Refining a nanobody against a thioredoxin-like protein

The target is a thioredoxin-like fold domain-containing protein from Anaeromyxobacter sp. PSR-1, possibly just one domain of it.

Target sequence: MPTIQVFGTGCAPCKTMLRNVETAVAELHLDLQVEQVTRVQKMLEAGITGTPTLMVNGEIKSVGRVLDVDAIKAILGASRAETSK

Starting nanobody: QVQLVESGGGLVQTGDSLRLSCAASGRTSSIEAMGWFRQAPGKERELVAAIDARDGDTYYADFAKGRFTISRDNAKNMLYLRMSSLKPEDTAVYYCAALASDPSLPPGQLRLYWGQGTQVTVSS

The predicted pose of the binder on its target:
């Protein structure tokens, strides 16, 4: 099952990133939920060194940047190609 | 930048209590979260406890629940870990860590800062 996680403590850039990821998922017509990870212990356990962080299928795709919808769609498209075996 | 210095480690007996301290300095108002990690010989570093710097919400690893207490003194910029009912399995280097913003980074990005660690040894 594909996983899409957005790590952030609820700051404004983190909220914008989450919204953009949800928009990208909707525009790609993906039937899945985006998990927002806001708990400090989860960030520390995952090795997160900055926020916001986008993680797809357990792989960190972006750190400390707010990606626009198109960039996220490109990342999600590439991840689907890698996992459609 | 944030600097973290741990203290309070040492050699103790099974069943003892010990309080670790971590003094934070530098841009301490930029800290969003703090925690304690430990690393035993031959093992990976593991989270012990964490505290959200804004709302004070805490988290404990299963092995720490009921025995360890994390707390923070904002006026003194100190983080504490009170450890009780210590066991030989608790022997490790304990590290203070902080997630904090930094003016050299883009807005919203946090950086993880580490102390040098303090040794805790629990003899049977």

The site combines a target helix, carrying V40, Q41, L44 and E45, with neighbouring loops around T9 and T51. Initially, binder A33 rests on target V40, F37 on L44, L47 on Q41 and E45, and Y59 on Q41, while binder R54 hydrogen-bonds to the target T9 backbone. Numbering is sequential along each chain, not an antibody scheme.

All structures and binding effects here are a prediction model's plausible guesses, not measurements. Each trial changes the template, meaning the best design so far.

1. Problem: Binder Y59 in CDR2 packs against target Q41, and L110 in CDR3 grazes target T49, G50 and T51. Should Y59P with L110F go into affinity maturation? Solution: No; predicted binding suffers. The variant has no reliable pose. Proline may distort the strand, or phenylalanine may crowd the target loop.

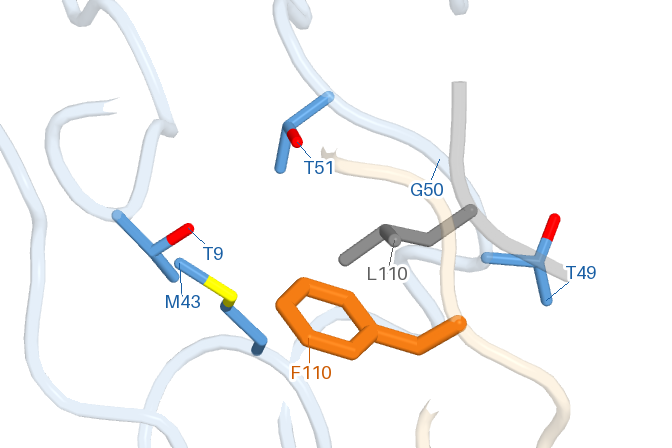
L110F beside target T49, G50 and T51, with the old side chain gray, the new one orange and target residues blue. Dashes in these pictures mark polar contacts in a single prediction; some don't hold up in repeat predictions, and the text doesn't count them.

2. Problem: In CDR3, L99 brushes target L44 and I48, and G108 brushes target T51 and P52. Would a variant with L99Y and G108T beat the template? Solution: Probably not; it is predicted to fall short. No convincing complex emerges. Both changes add bulk near the target, but neither can be singled out.

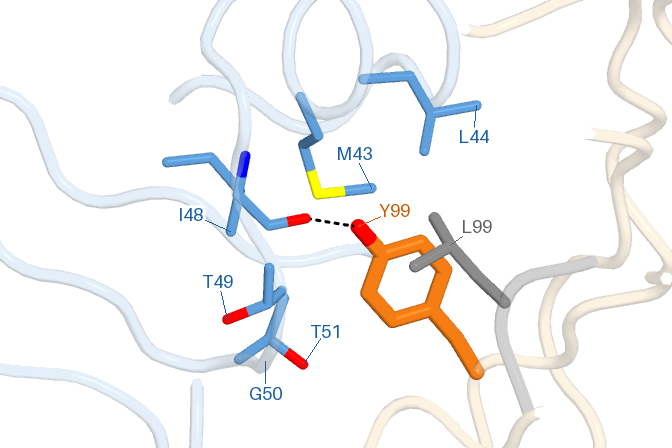
L99Y near target M43, L44 and I48.

3. Problem: Binder D52 in CDR2 skims target V40, and L110 skims target T49 to T51. Do D52Y and L110F make a weaker binder? Solution: Yes, weaker in the model. Its placement is uncertain. L110F has now appeared in two setbacks, although its partner could be responsible each time.

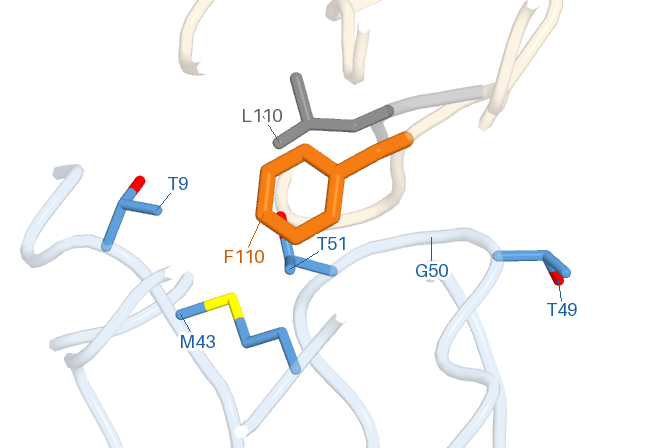
L110F near target T49, G50 and T51, with the variant laid onto the template's pose.

4. Problem: Binder D57 in CDR2 has no lasting target contact, and L110 lies lightly against target T49 to T51. What is the call on D57Y with L110H: keep, cut or indifferent? Solution: Cut; computed binding worsens. There is no dependable pose to explain why, though rings at 110, polar or not, look unpromising.

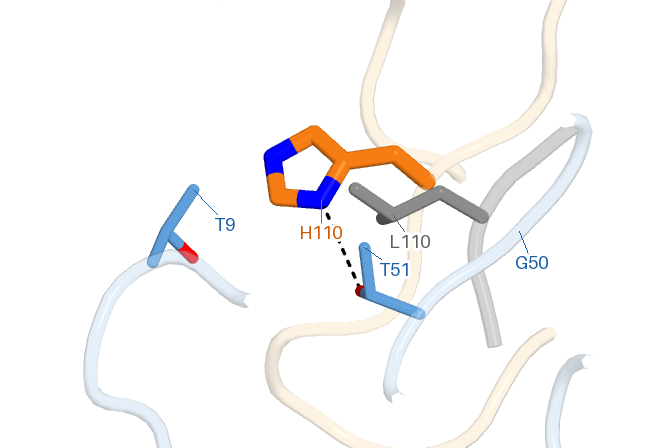
L110H near target T9, G50 and T51.

5. Problem: Binder E32 in CDR1 just reaches target T9, while P106 in CDR3 makes no consistent contact. Should E32H and P106A advance? Solution: Yes; predicted binding improves greatly, and this becomes the template. H32 grazes target V40, and A106 packs against target P13. Binder L99 gains target M43, Q109 hydrogen-bonds to the target T51 backbone, and L110 pairs with T51 backbone to backbone. Removing proline may let CDR3 settle along the target loop, though the lost charge at 32 could also contribute.

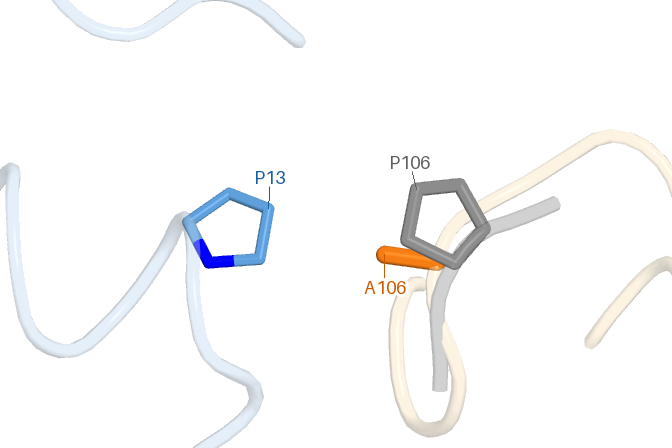
P106A beside target P13, with the old binder laid onto the new pose.

6. Problem: In CDR2, A50 sits on target L44, and Y59 on target Q41 and E45. Would A50F with Y59R outdo the template? Solution: Probably not; modelled binding is weaker. F50 spreads across target Q41, L44 and E45, and R59 forms a salt bridge with E45. However, binder F37 loses target L44 and binder L47 loses E45. The larger ring may prop the helix away from the framework.

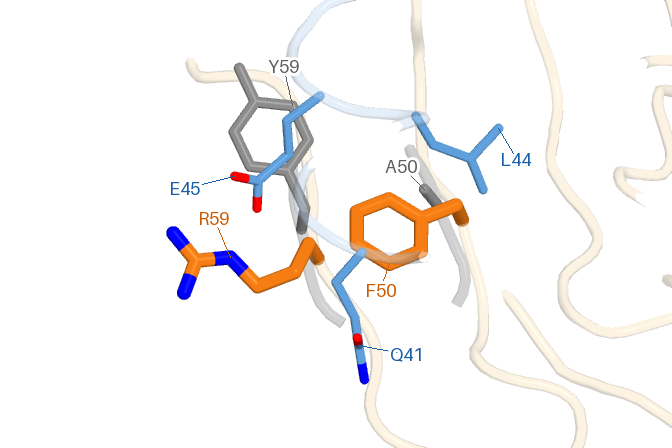
A50F and Y59R against target Q41, L44 and E45.

7. Problem: Binder A53 in CDR2 has no steady contact, and Y59 leans on target Q41 and E45. Do A53V and Y59S weaken the binder? Solution: No, it is predicted to be stronger and becomes the template. V53 still has no regular partner, and S59 only brushes target Q41, K42 and E45, but binder A50 and D57 now pack against Q41. A smaller residue at 59 may let its neighbours approach the helix.

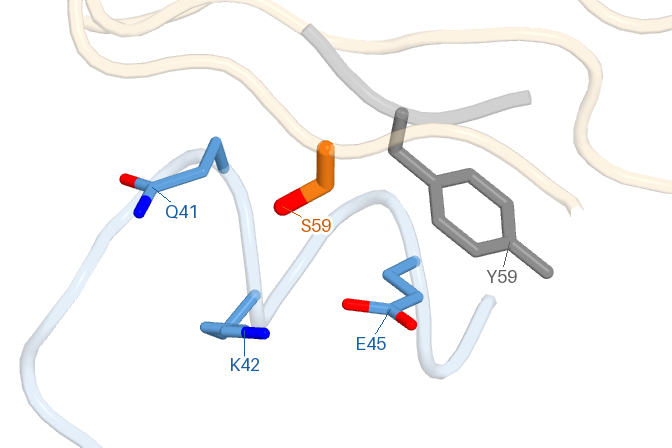
Y59S beside target Q41, K42 and E45.

8. Problem: Binder A33 in CDR1 nestles against target V40 and L44. D57 forms a salt bridge with target R39 and both hydrogen-bonds to and packs against target Q41. Keep or cut A33L with D57T? Solution: Cut; predicted binding drops sharply. No credible pose remains. Leucine may overfill a space suited to alanine, and threonine lacks the charge that complements R39.

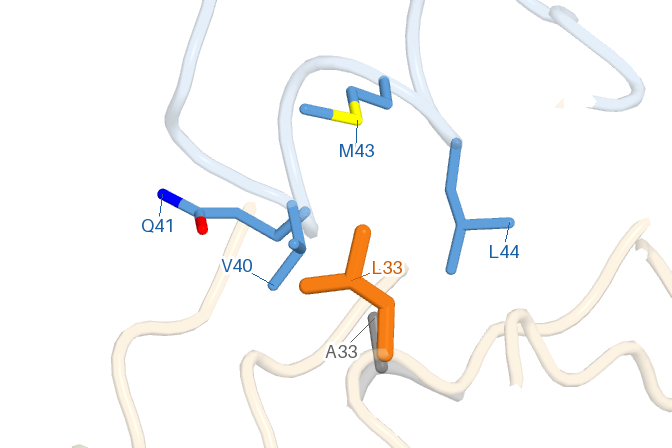
A33L near target V40 and L44, with the variant laid onto the template's pose.

9. Problem: Binder S59 lightly touches target Q41, K42 and E45, while L105 in CDR3 has no settled contact. Do S59Y and L105G belong in the next round? Solution: No; they appear to undermine modelled binding. Tyrosine regains target Q41 and E45 and binder L99 picks up target V40, but binder A50 loses Q41. This mirrors trial 7 and supports a small residue at 59, although G105, still unengaged, might also loosen CDR3.

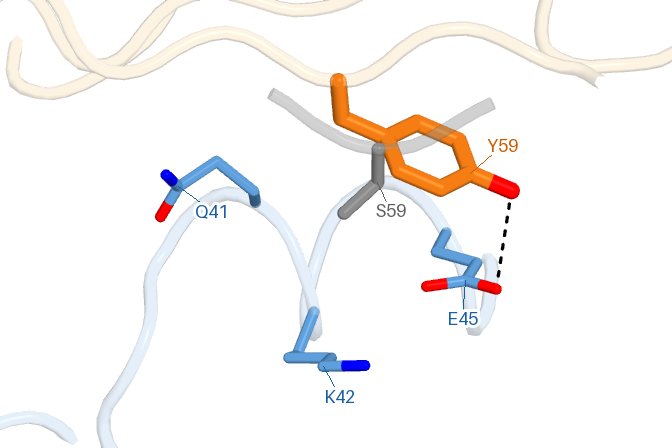
S59Y beside target Q41, K42 and E45.

10. Problem: Binder L99 packs against target M43. L112 in CDR3 rests on target T49 and shares a backbone hydrogen bond with it. Would L99R with L112F beat the template? Solution: Probably not; it is predicted to fall far short. The model cannot place it with confidence. Arginine brings charge to a hydrophobic patch, and phenylalanine may fit poorly beside T49.

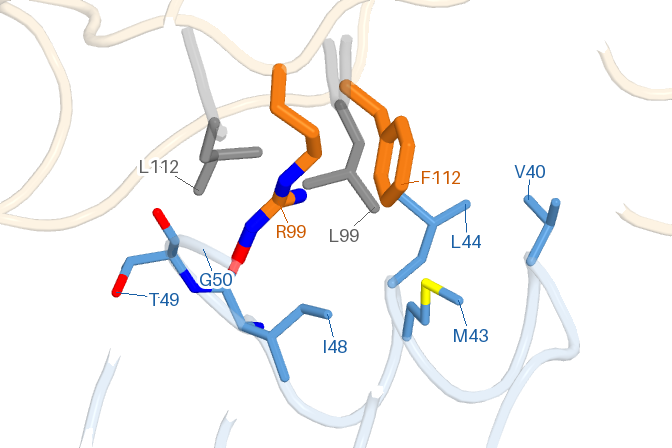
L99R and L112F near target M43, L44, I48 and T49.

11. Problem: Binder A106 lies on target P13. L110 packs against target T9 and hydrogen-bonds through its backbone to target T51. Do A106Y and L110I make a weaker binder? Solution: Yes, weaker by prediction. Y106 keeps P13, and I110 keeps leucine's contacts while adding packing on T51. Binder L99 gains target V40 as binder D52 loses it. These modest shifts do not explain the decline.

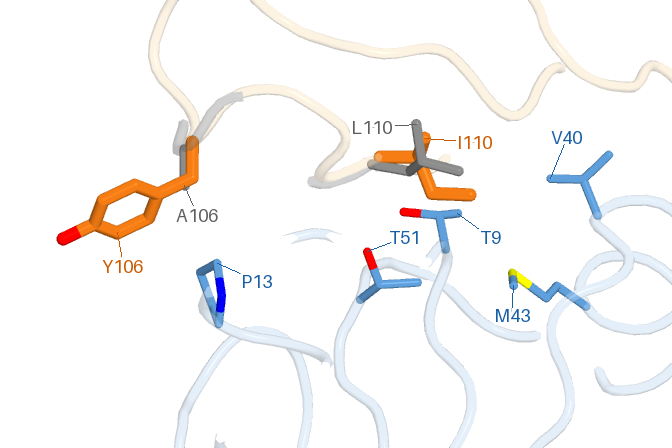
L110I and A106Y near target T9, P13 and T51.

12. Problem: Binder L110 and L112 hold target T51 and T49 through backbone hydrogen bonds, and pack against target T9 and T49 respectively. What is the verdict on L110E with L112F? Solution: Cut; computed binding is much worse. No trustworthy pose results. Partly burying glutamate is probably costly, but L112F also featured in the steep loss of trial 10.

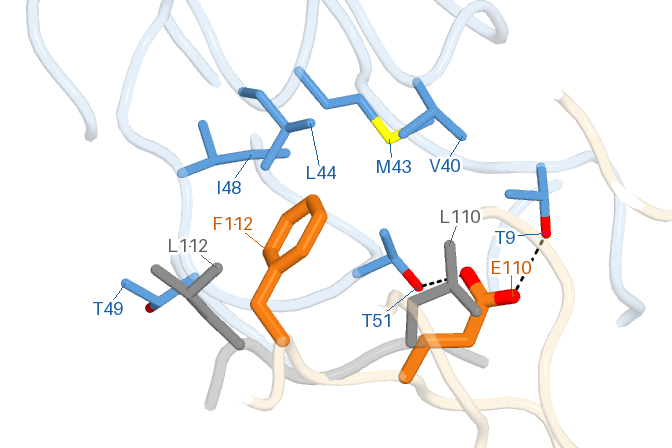
L110E and L112F near target T9, T49 and T51.

13. Problem: Neither D55 in CDR2 nor S104 in CDR3 touches the target consistently. Should D55T and S104Y go forward? Solution: Yes; they boost predicted binding, giving a new template. Neither new residue makes a steady contact. Binder S59 now packs against target E45, while binder D57 lets go of target Q41. The contacts leave the gain unexplained; an effect on loop shape is possible.

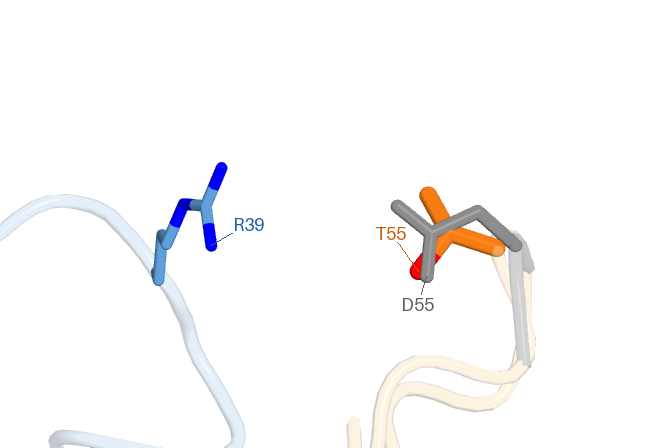
D55T near target R39.

14. Problem: Binder T58 in CDR2 grazes target Q41, and the G108 backbone hydrogen-bonds to target T9. Would T58A with G108S surpass the template? Solution: Probably not; expected binding is lower. S108 preserves the bond, and both it and binder Q109 gain target C11, while A58 loses touch with the target. Removing threonine, which suits a beta strand, may cost more than the added packing returns.

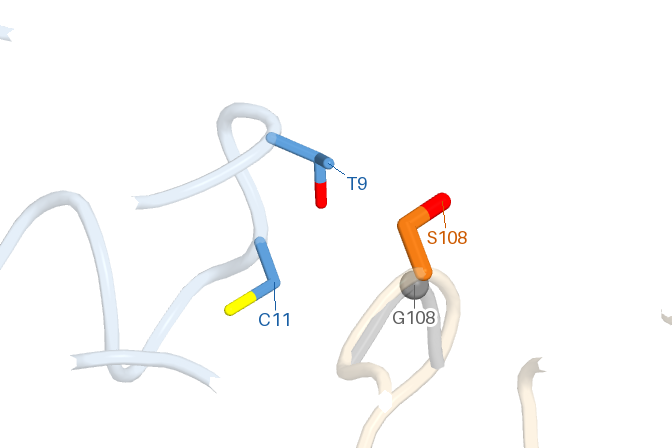
G108S beside target T9 and C11.

15. Problem: Binder A50 packs against target Q41 and L44, and G108 bonds through its backbone to target T9. Do A50P and G108R weaken the binder? Solution: No, the model favors them, and they join the template. P50 keeps both contacts. R108 trades the T9 bond for packing on target G10 and C11, and binder Q109 also gains C11. Binder F37 and S59 lose their packing on target L44 and E45. Compact proline may suit the helix, and arginine's long stem may cover the loop. Reaching C11 is evidently not enough, since trial 14 did that too.

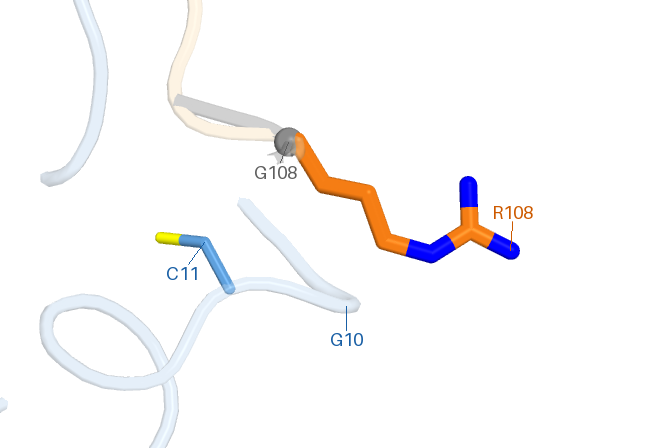
G108R against target G10 and C11.

16. Problem: Binder G35 in CDR1 skims target L44, and L112 has both packing and a backbone bond with target T49. Keep or cut G35M with L112S? Solution: Cut; predicted binding falls steeply. S112 retains those contacts and adds a hydrogen bond to the T49 backbone, while M35 only brushes target L44 and I48. CDR3 gains contacts, but binder A33, L47 and P50 lose target V40, E45 and Q41 respectively. Methionine may push the helix away, and serine offers less hydrophobic cover than leucine.

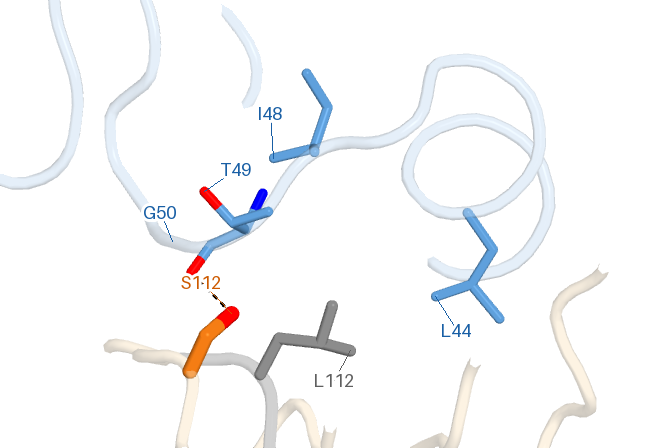
L112S near target L44, I48, T49 and G50.

17. Problem: Binder D52 lies against target V40, and L112 packs on and pairs with target T49. Should D52Y and L112A enter maturation? Solution: No; modelled binding suffers badly. Y52 reaches target V40 and Q41, A112 keeps its T49 contacts, and binder F37 and R108 regain target L44 and T9. Yet binder D57 loses its salt bridge with target R39, and binder Q109 its bond to the target G64 backbone. Tyrosine may displace CDR2, while alanine may underfill leucine's space.

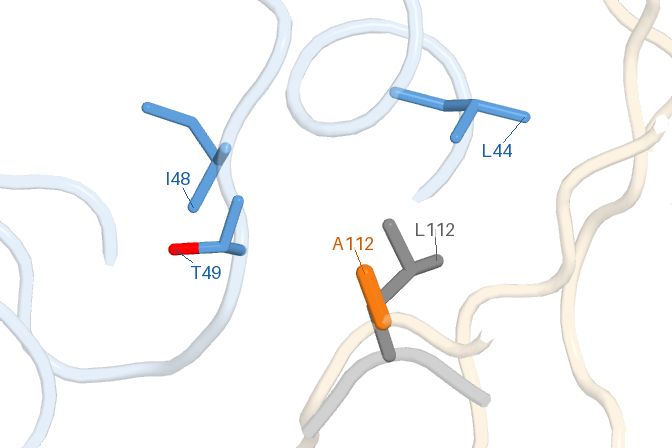
L112A near target L44, I48 and T49.

The best design comes from trial 15 and carries E32H, A50P, A53V, D55T, Y59S, S104Y, P106A and G108R. It is predicted to bind far better than the start, with a confidently modelled interface.

Final sequence: QVQLVESGGGLVQTGDSLRLSCAASGRTSSIHAMGWFRQAPGKERELVAPIDVRTGDTSYADFAKGRFTISRDNAKNMLYLRMSSLKPEDTAVYYCAALASDPYLAPRQLRLYWGQGTQVTVSS

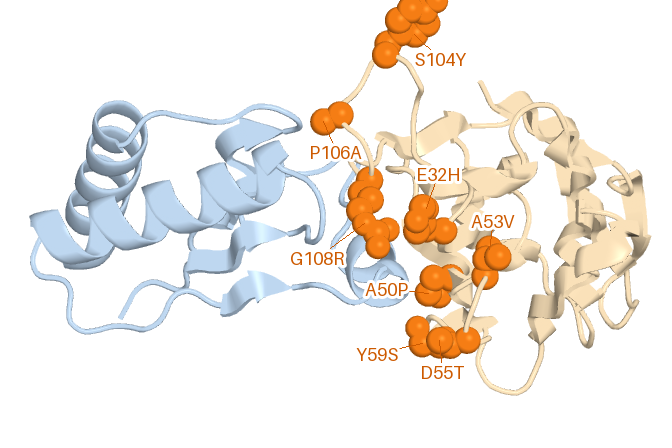
The final complex, with the target pale blue, the binder pale orange and changed side chains as orange spheres.

The predictions favor a binder that grips both the target's helix and its loops. On the helix, binder H32, A33, D52 and L99 surround target V40, with L99 also covering M43. Small side chains suit binder 33 and 50 against target L44, and binder L47 rests on target E45. Serine at binder 59 hydrogen-bonds to E45, and aspartate at 57 complements target R39.

Along the loops, the predictions favor CDR3 backbone pairing, binder L110 with target T51 and L112 with T49, supported by binder Q109 bonding to the target T51 and G64 backbones. Alanine at binder 106 suits target P13, and arginine at 108 covers target G10 and C11.

They disfavor added bulk at binder 33, 35 and 52, aromatic rings at 50 and 59, and replacing the leucines at 99, 110 and especially 112, where every variant fares far worse. Because all changes come in pairs, these single-position preferences remain inferences.